A proline on a helix of the target, MPN domain-containing protein, sits among leucines and a tyrosine, forming a nonpolar patch. A second target helix offers a histidine and an arginine. The starting binder, a helical miniprotein of 86 residues, reaches both.

Target sequence: MTYACSAATIGRLSEDIFAHARACHPQECCGLVILTPDDCQYRPCINTSPEPHRHFLITPEDYLSASAAGTIIALVHSHPDGPPELSPADKAAMRHSACSWWLVCGDSIYRFGDENELT

Starting binder: SRQEEAFRRRLRAARSPQAVFYLGAHAYNSLLRELRRARGDPRRRREVADRGERMFRALLEALAGTPEEDNAREIVRDFREAVRAQ

A model of the two together, with the target as the first chain:
């Protein structure tokens, strides 16, 4: 799939993502980046993990809602205190996803793979 | 069971193979937590394993012939290994 977002849109996505990560701190934030015919949007999701300081879990309902609104191109979560690396659980889940995974750690967003990569 | 019915309803609501696959991954993580909590309880572990097998059969049917089919098979293999490994 080929999707284009302007540099201004990417900048705005990053601001929304960092704001969400700060709002969730010290818990992991999670959310989805979707592409609509007109724009890319960050949709913040509720982290329902039983251990939200170290893990995240996007509800089926949040995922289905985002999927209905556009094409999901990235899954986002944060490590408030952890390293800029995907956990083994994240790698297993990403191995089976059709989208990029973006990890917020500190002041940076680290982007991982596509549908066919584990990192 | 109520978990199975919710899962099948969600599969029907999904509008893409990507969404169907995510639902499978979400269920997989929930079932793994159930298996861990059922350590030392063979009857409960069998119930979780049987329910997971039924849910993942529905997942495979939903993803048959799609780009996500092989990924769904890998989830099923990982689940079966988790059942054996405890």
């Amino acid at each position: 799939m080929t999707y284009a977002c302007s540099a201004a849109t990417i900048g705005r996505l990053s601001e929304d993502i960092f704001a969400h990560a700060r709002a969730c701190h010290p818990q992991e934030c999670c959310g989805l980046v979707i592409l609509t015919p007109d724009d890319c949007q960050y949709r913040p999701c509720i982290n329902t993990s039983p251990e939200p300081h170290r893990h995240f879990l996007i509800t089926p309902e949040d995922y289905l809602s985002a999927s209905a609104a556009g094409t999901i191109i990235a899954l986002v979560h944060s490590h408030p205190d952890g390293p800029p690396e995907l956990s083994p659980a994240d790698k297993a889940a990403m191995r089976h996803s059709a989208c990029s995974w973006w990890l917020v750690c500190g002041d940076s967003i680290y982007r991982f793979g596509d549908e066919n990569e584990l990192t | 069971s109520r978990q199975e019915e919710a899962f099948r309803r969600r599969l029907r609501a999904a509008r893409s193979p990507q969404a169907v696959f995510y639902l499978g991954a979400h269920a997989y993580n929930s079932l793994l937590r159930e298996l861990r909590r059922a350590r030392g309880d063979p009857r409960r572990r069998r119930e979780v394993a049987d329910r997971g097998e039924r849910m993942f059969r529905a997942l495979l049917e939903a993803l048959a012939g799609t780009p996500e089919e092989d990924n769904a098979r890998e989830i099923v293999r990982d689940f079966r290994e988790a059942v054996r490994a405890q």

Every structure and binding effect described here is computed rather than measured. Each variant makes substitutions in the reference, the best binder so far, and is compared with it.

Binder His26, on helix 2, rests against target Leu57 and Pro60. How would histidine 26 to tyrosine fare?

Result: Likely far better, and it becomes the reference. Tyr26 keeps both contacts and adds target Thr59, so the larger ring probably covers more of the patch.

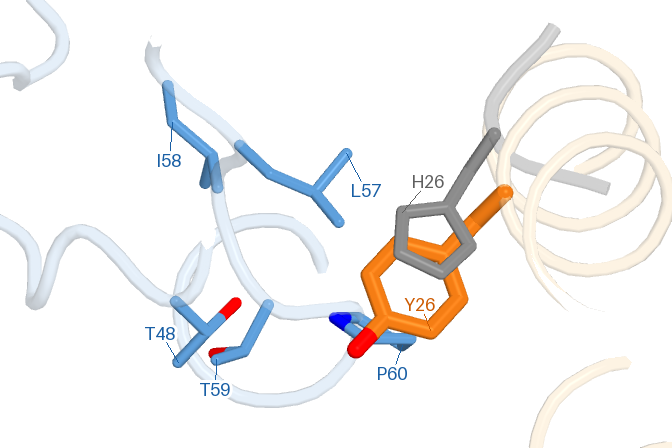
Histidine 26 to tyrosine near target Leu57, Thr59 and Pro60, with the old side chain gray, the new one orange and target residues blue. Dashes in these pictures mark polar contacts in a single prediction; the text counts only contacts that most of the models share.

Binder Arg10, on helix 1, lies against target Pro60 and Leu64 and forms a salt bridge with Glu61. Can I change arginine 10 to tyrosine without losing binding?

Result: Yes, predicted binding holds about steady, and the reference stays. Tyr10 touches all three target residues and hydrogen-bonds to Glu61, perhaps compensating for the lost salt bridge.

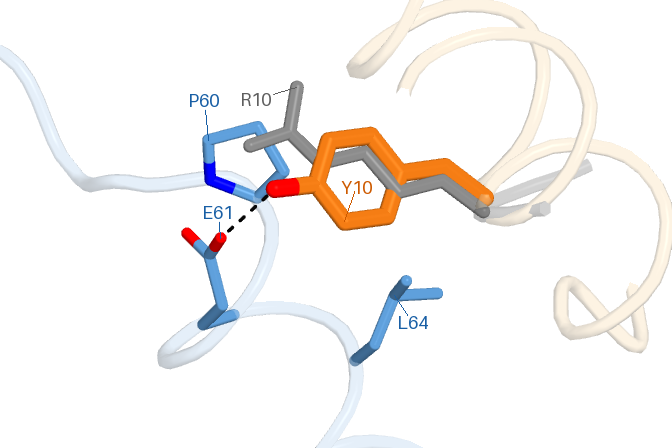
Arginine 10 to tyrosine beside target Pro60, Glu61 and Leu64.

Binder Tyr26 contacts target Leu57, Thr59 and Pro60, while binder Glu68, on helix 4, has no steady partner. Does tyrosine 26 to isoleucine with glutamate 68 to tryptophan gain or lose affinity?

Result: It loses heavily in predicted affinity and cannot be placed reliably on the target. Removing the ring at 26 is a plausible cause, but either substitution could be responsible.

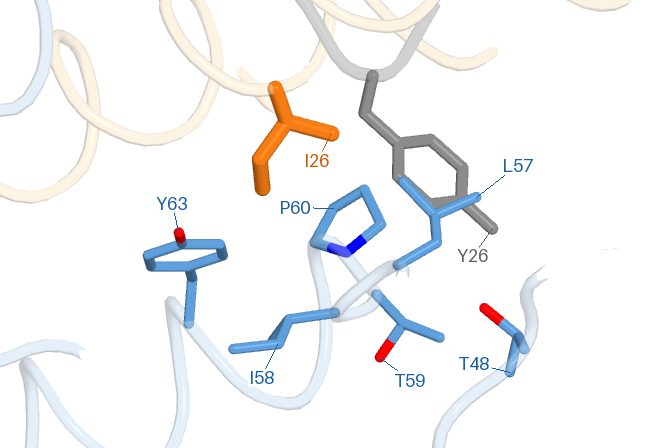
Tyrosine 26 to isoleucine near target Leu57, Pro60 and Tyr63.

Binder Asn71, on helix 4, grazes target His96. How does binding shift, if at all, with asparagine 71 to aspartate?

Result: Predicted binding shifts downward. Asp71 only brushes target Arg95 and His96, so its charge may give up water without earning a salt bridge.

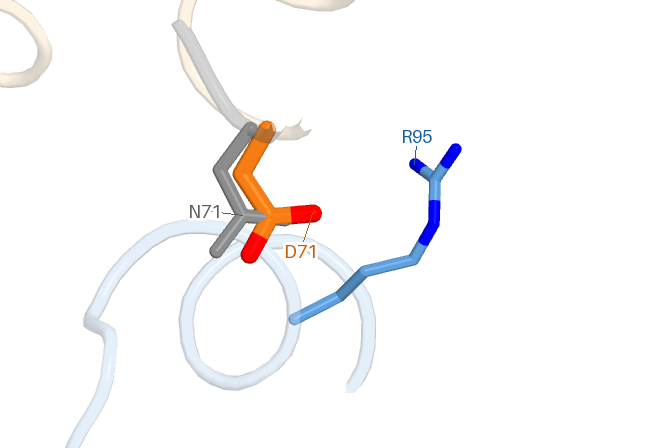
Asparagine 71 to aspartate, with target Arg95.

Binder Arg10 meets target Pro60, Glu61 and Leu64, and binder Ala14, in a loop, just reaches that leucine. Would you keep or drop arginine 10 to lysine with alanine 14 to leucine?

Result: Drop it; predicted binding suffers badly, and no dependable complex emerges. Lysine preserves the charge, but its shorter reach or the leucine's bulk could spoil the fit.

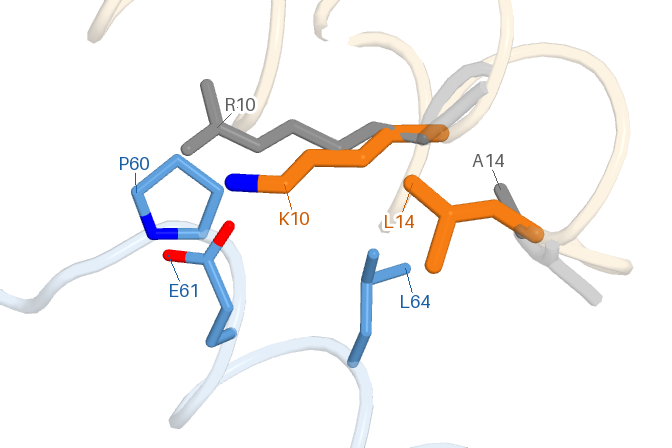
Arginine 10 to lysine and alanine 14 to leucine, with target Pro60, Glu61 and Leu64.

Binder Arg10 pairs with target Glu61, while binder Glu68 makes no lasting contact. Does arginine 10 to glutamate with glutamate 68 to leucine alter affinity?

Result: Yes, it sharply reduces predicted affinity, leaving the binder's placement uncertain. Repulsion from target Glu61 is plausible, though neither substitution is tested alone.

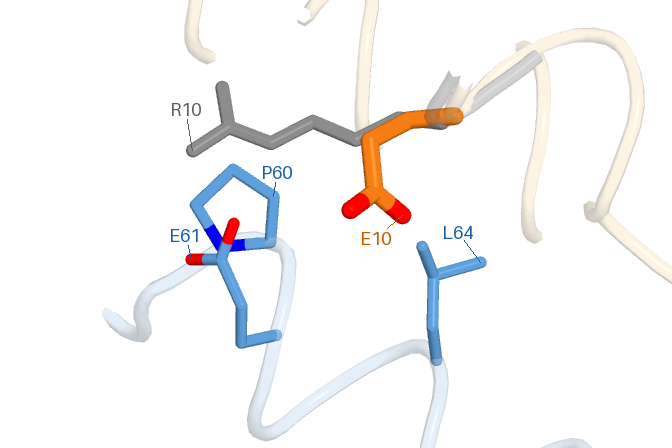
Arginine 10 to glutamate, with target Pro60, Glu61 and Leu64.

Binder Glu68 has no regular partner on the target. Were the binder to carry glutamate 68 to tyrosine, how would it fare?

Result: Likely on par with the reference, which stays. Tyr68 meets target Ala98, and binder Gln18 gains a hydrogen bond to the backbone of target Ile72, apparently to little net benefit.

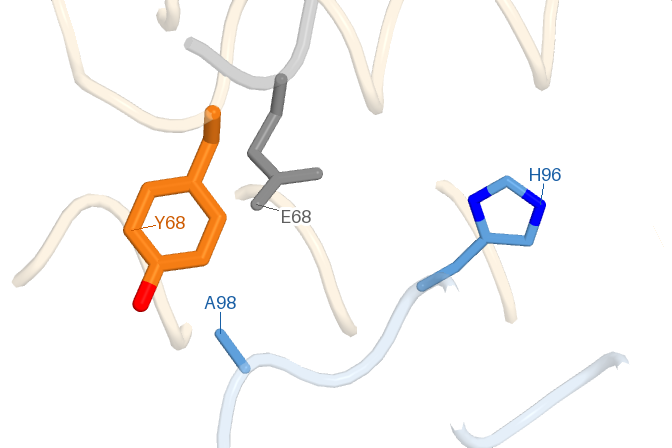
Glutamate 68 to tyrosine near target His96 and Ala98.

Binder Arg10 and Leu23, the latter on helix 2, share target Pro60 and Leu64, and the arginine also pairs with target Glu61. Can I combine arginine 10 to isoleucine and leucine 23 to tyrosine without losing binding?

Result: No, binding is expected to drop steeply, and no trustworthy arrangement is found. Tyrosine may crowd the patch, or isoleucine may serve target Glu61 poorly; the effects cannot be separated.

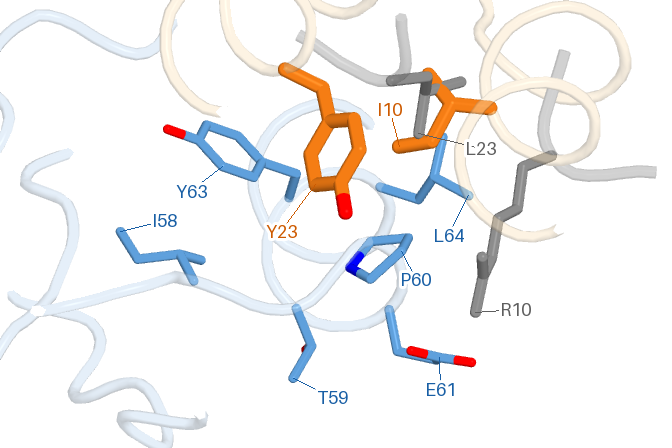
Arginine 10 to isoleucine and leucine 23 to tyrosine near target Pro60, Glu61, Tyr63 and Leu64.

Binder Arg15, in a loop, leans on target Ala68. Does arginine 15 to tyrosine gain or lose affinity?

Result: It loses a great deal of predicted affinity. Without a reliable model of the complex, contacts cannot explain why.

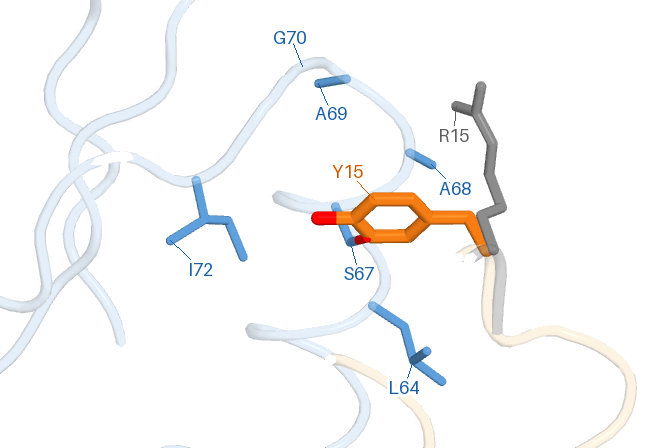
Arginine 15 to tyrosine, with target Leu64, Ser67 and Ala68.

Binder Ala19, on helix 2, sits against target Tyr63. How does binding respond to alanine 19 to leucine?

Result: Predicted binding shifts far downward. Leu19 touches target Tyr63 and Leu64, but binder Tyr22 loses its packing against target Ile58, suggesting that the added bulk disturbs the seating of helix 2.

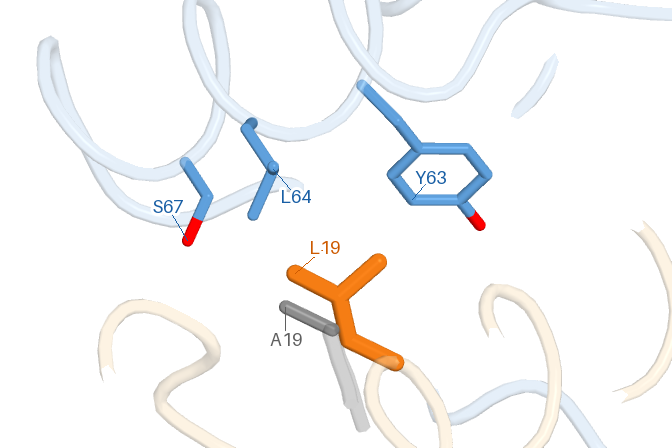
Alanine 19 to leucine beside target Tyr63, Leu64 and Ser67.

Binder Asn71 lightly contacts target His96. Would you keep or drop asparagine 71 to glutamate?

Result: Drop it; modelled binding suffers. Like aspartate, the longer glutamate only skims target Arg95 and His96, which suggests that negative charge is unhelpful here at either length.

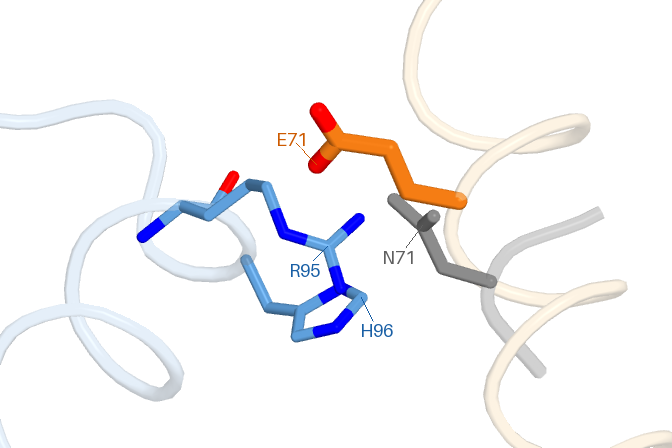
Asparagine 71 to glutamate near target Arg95 and His96.

On binder helix 2, Asn29 has no steady contact, and Arg33 grazes target Pro50 and Leu57. Does asparagine 29 to lysine with arginine 33 to aspartate alter affinity?

Result: Yes, it raises predicted affinity, and both substitutions join the reference. Lys29 brushes target Leu57, while Asp33 has no lasting partner. These sparse contacts neither explain the gain nor show which substitution supplies it.

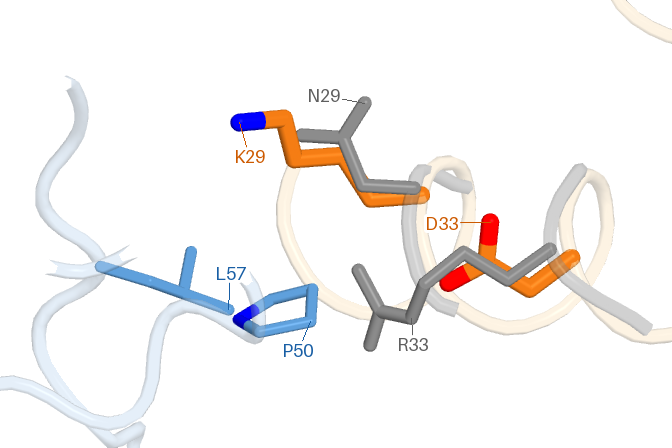
Asparagine 29 to lysine and arginine 33 to aspartate, with target Pro50 and Leu57.

In this reference, binder Arg15 makes no consistent target contact. How would arginine 15 to tyrosine fare here?

Result: Likely far worse, although Tyr15 lies against target Ser67 and Ala68. The contacts leave the loss unexplained, but it appears in two different backgrounds.

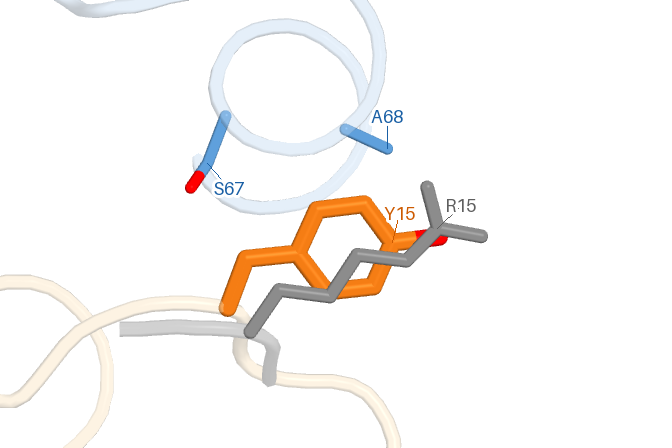
Arginine 15 to tyrosine beside target Ser67 and Ala68.

Binder Ala19 now lightly touches target Tyr63, Leu64 and Ser67. Can I change alanine 19 to valine without losing binding?

Result: No, computed binding drops sharply. Val19 contacts target Tyr63, while binder Gln18 and Tyr26 gain contacts with target Ala98 and Ile58, respectively. As with leucine, the side chain may be too large for this close approach.

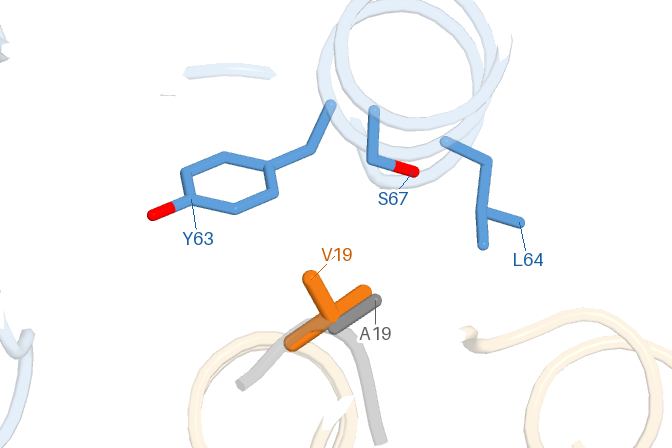
Alanine 19 to valine beside target Tyr63, Leu64 and Ser67.

Binder Tyr26 covers target Leu57 and Pro60. Does tyrosine 26 to arginine gain or lose affinity?

Result: It loses greatly in predicted affinity, with no convincing placement on the target. A flexible, charged side chain probably cannot replace a flat ring against leucine and proline.

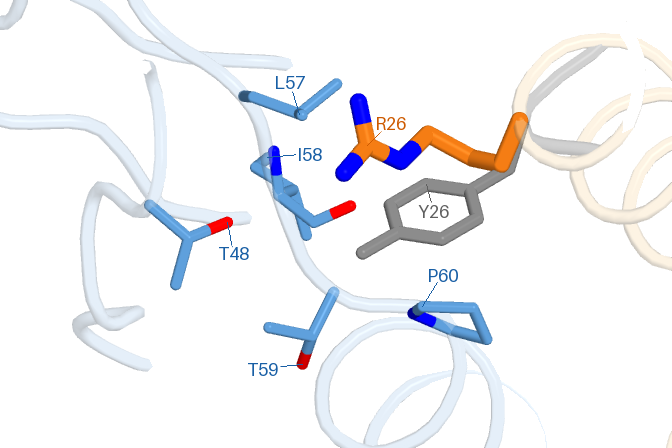
Tyrosine 26 to arginine, with target Leu57, Thr59 and Pro60.

Binder Arg10 still rests on target Pro60 and Leu64 and pairs with Glu61. How does binding shift, if at all, with arginine 10 to tyrosine in this reference?

Result: Predicted binding shifts far upward, and the variant becomes the reference. Tyr10 lies against the same three target residues, and the binder repositions. Binder Phe21 gains target Ala98, binder Tyr26 gains target Tyr63, and binder Tyr22 trades its hydrogen bond to the backbone of target Ile58 for contact with target Ile72. The substitution is about neutral in the earlier background, so its benefit seems to depend on binder Lys29, Asp33 or both, perhaps through the new seating.

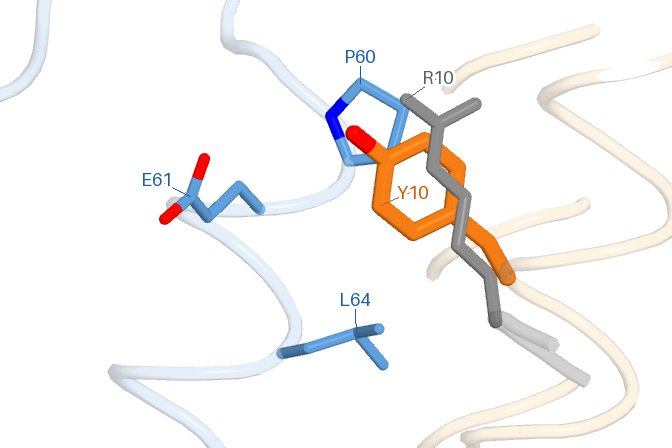
Arginine 10 to tyrosine near target Pro60, Glu61 and Leu64.

Binder Tyr28, on helix 2, presses against target Ala93 and His96. Would you keep or drop tyrosine 28 to arginine?

Result: Drop it; predicted binding suffers. Arg28 finds no steady partner, and the binder moves, giving up the new contacts of its Phe21, Tyr22 and Tyr26. Binder Tyr22 regains its hydrogen bond and binder Asn71 forms one with target His96, apparently without making up for the missing ring.

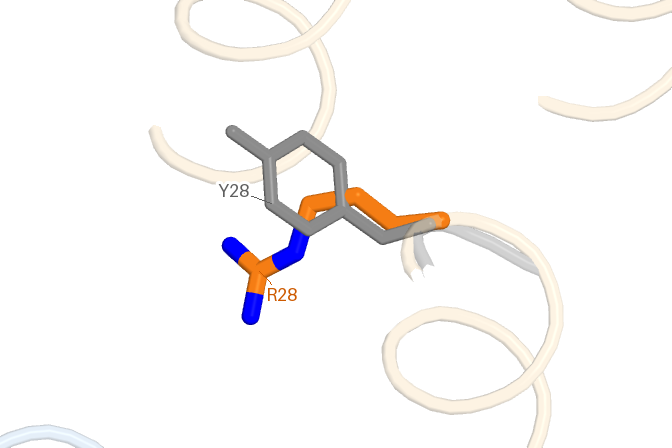
Close-up of binder tyrosine 28 to arginine.

Binder Asp78, on helix 4, forms a salt bridge with target Arg95 and both touches and hydrogen-bonds to target His96. Does aspartate 78 to glutamine alter affinity?

Result: Yes, it greatly reduces predicted affinity. Gln78 holds neither partner, and the binder shifts, again shedding those aromatic contacts, though its Tyr22 recovers the hydrogen bond and its Tyr26 reaches target Thr59. The short, charged aspartate probably anchors helix 4 as neutral glutamine cannot.

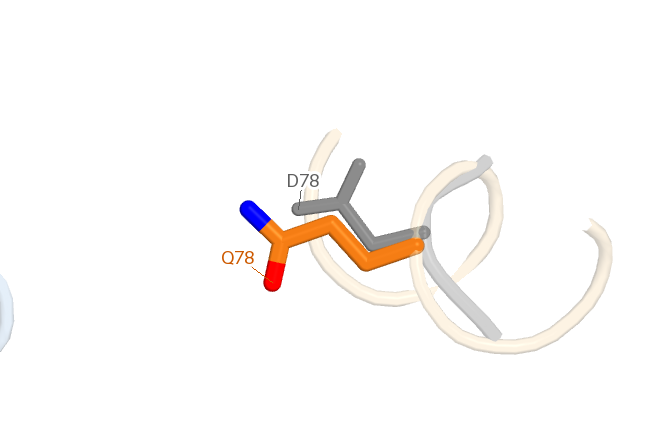
Close-up of binder aspartate 78 to glutamine.

The best design overall carries arginine 10 to tyrosine, histidine 26 to tyrosine, asparagine 29 to lysine and arginine 33 to aspartate. It is predicted to bind far better than the start, with a confidently modelled interface.

Final binder: SRQEEAFRRYLRAARSPQAVFYLGAYAYKSLLDELRRARGDPRRRREVADRGERMFRALLEALAGTPEEDNAREIVRDFREAVRAQ

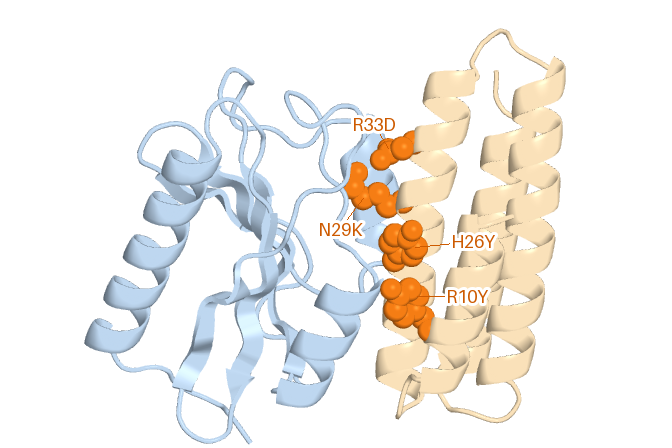
The final complex, target pale blue and binder pale orange, with side chains that differ from the start as orange spheres.

What does this target want from a binder? The predictions favor aromatic and nonpolar cover around target Pro60: binder Tyr26 and, alongside the substitutions at 29 and 33, Tyr10, supported by Tyr22 and Leu23. At target Arg95 and His96, they favor a ring at binder position 28 and aspartate at 78, with binder Phe21 and Ile75 adding contact. In the final model, binder Lys29 pairs with target Asp90, and binder Arg36 and Arg37 with target Glu51, though these salt bridges are not tested individually.

The predictions also favor keeping binder position 19 small, and avoiding tyrosine at 15, arginine at 26 or 28, acidic side chains at 71 and glutamine at 78. Extra contacts alone do not ensure better predicted binding, and a neutral substitution can be worth revisiting once other positions change.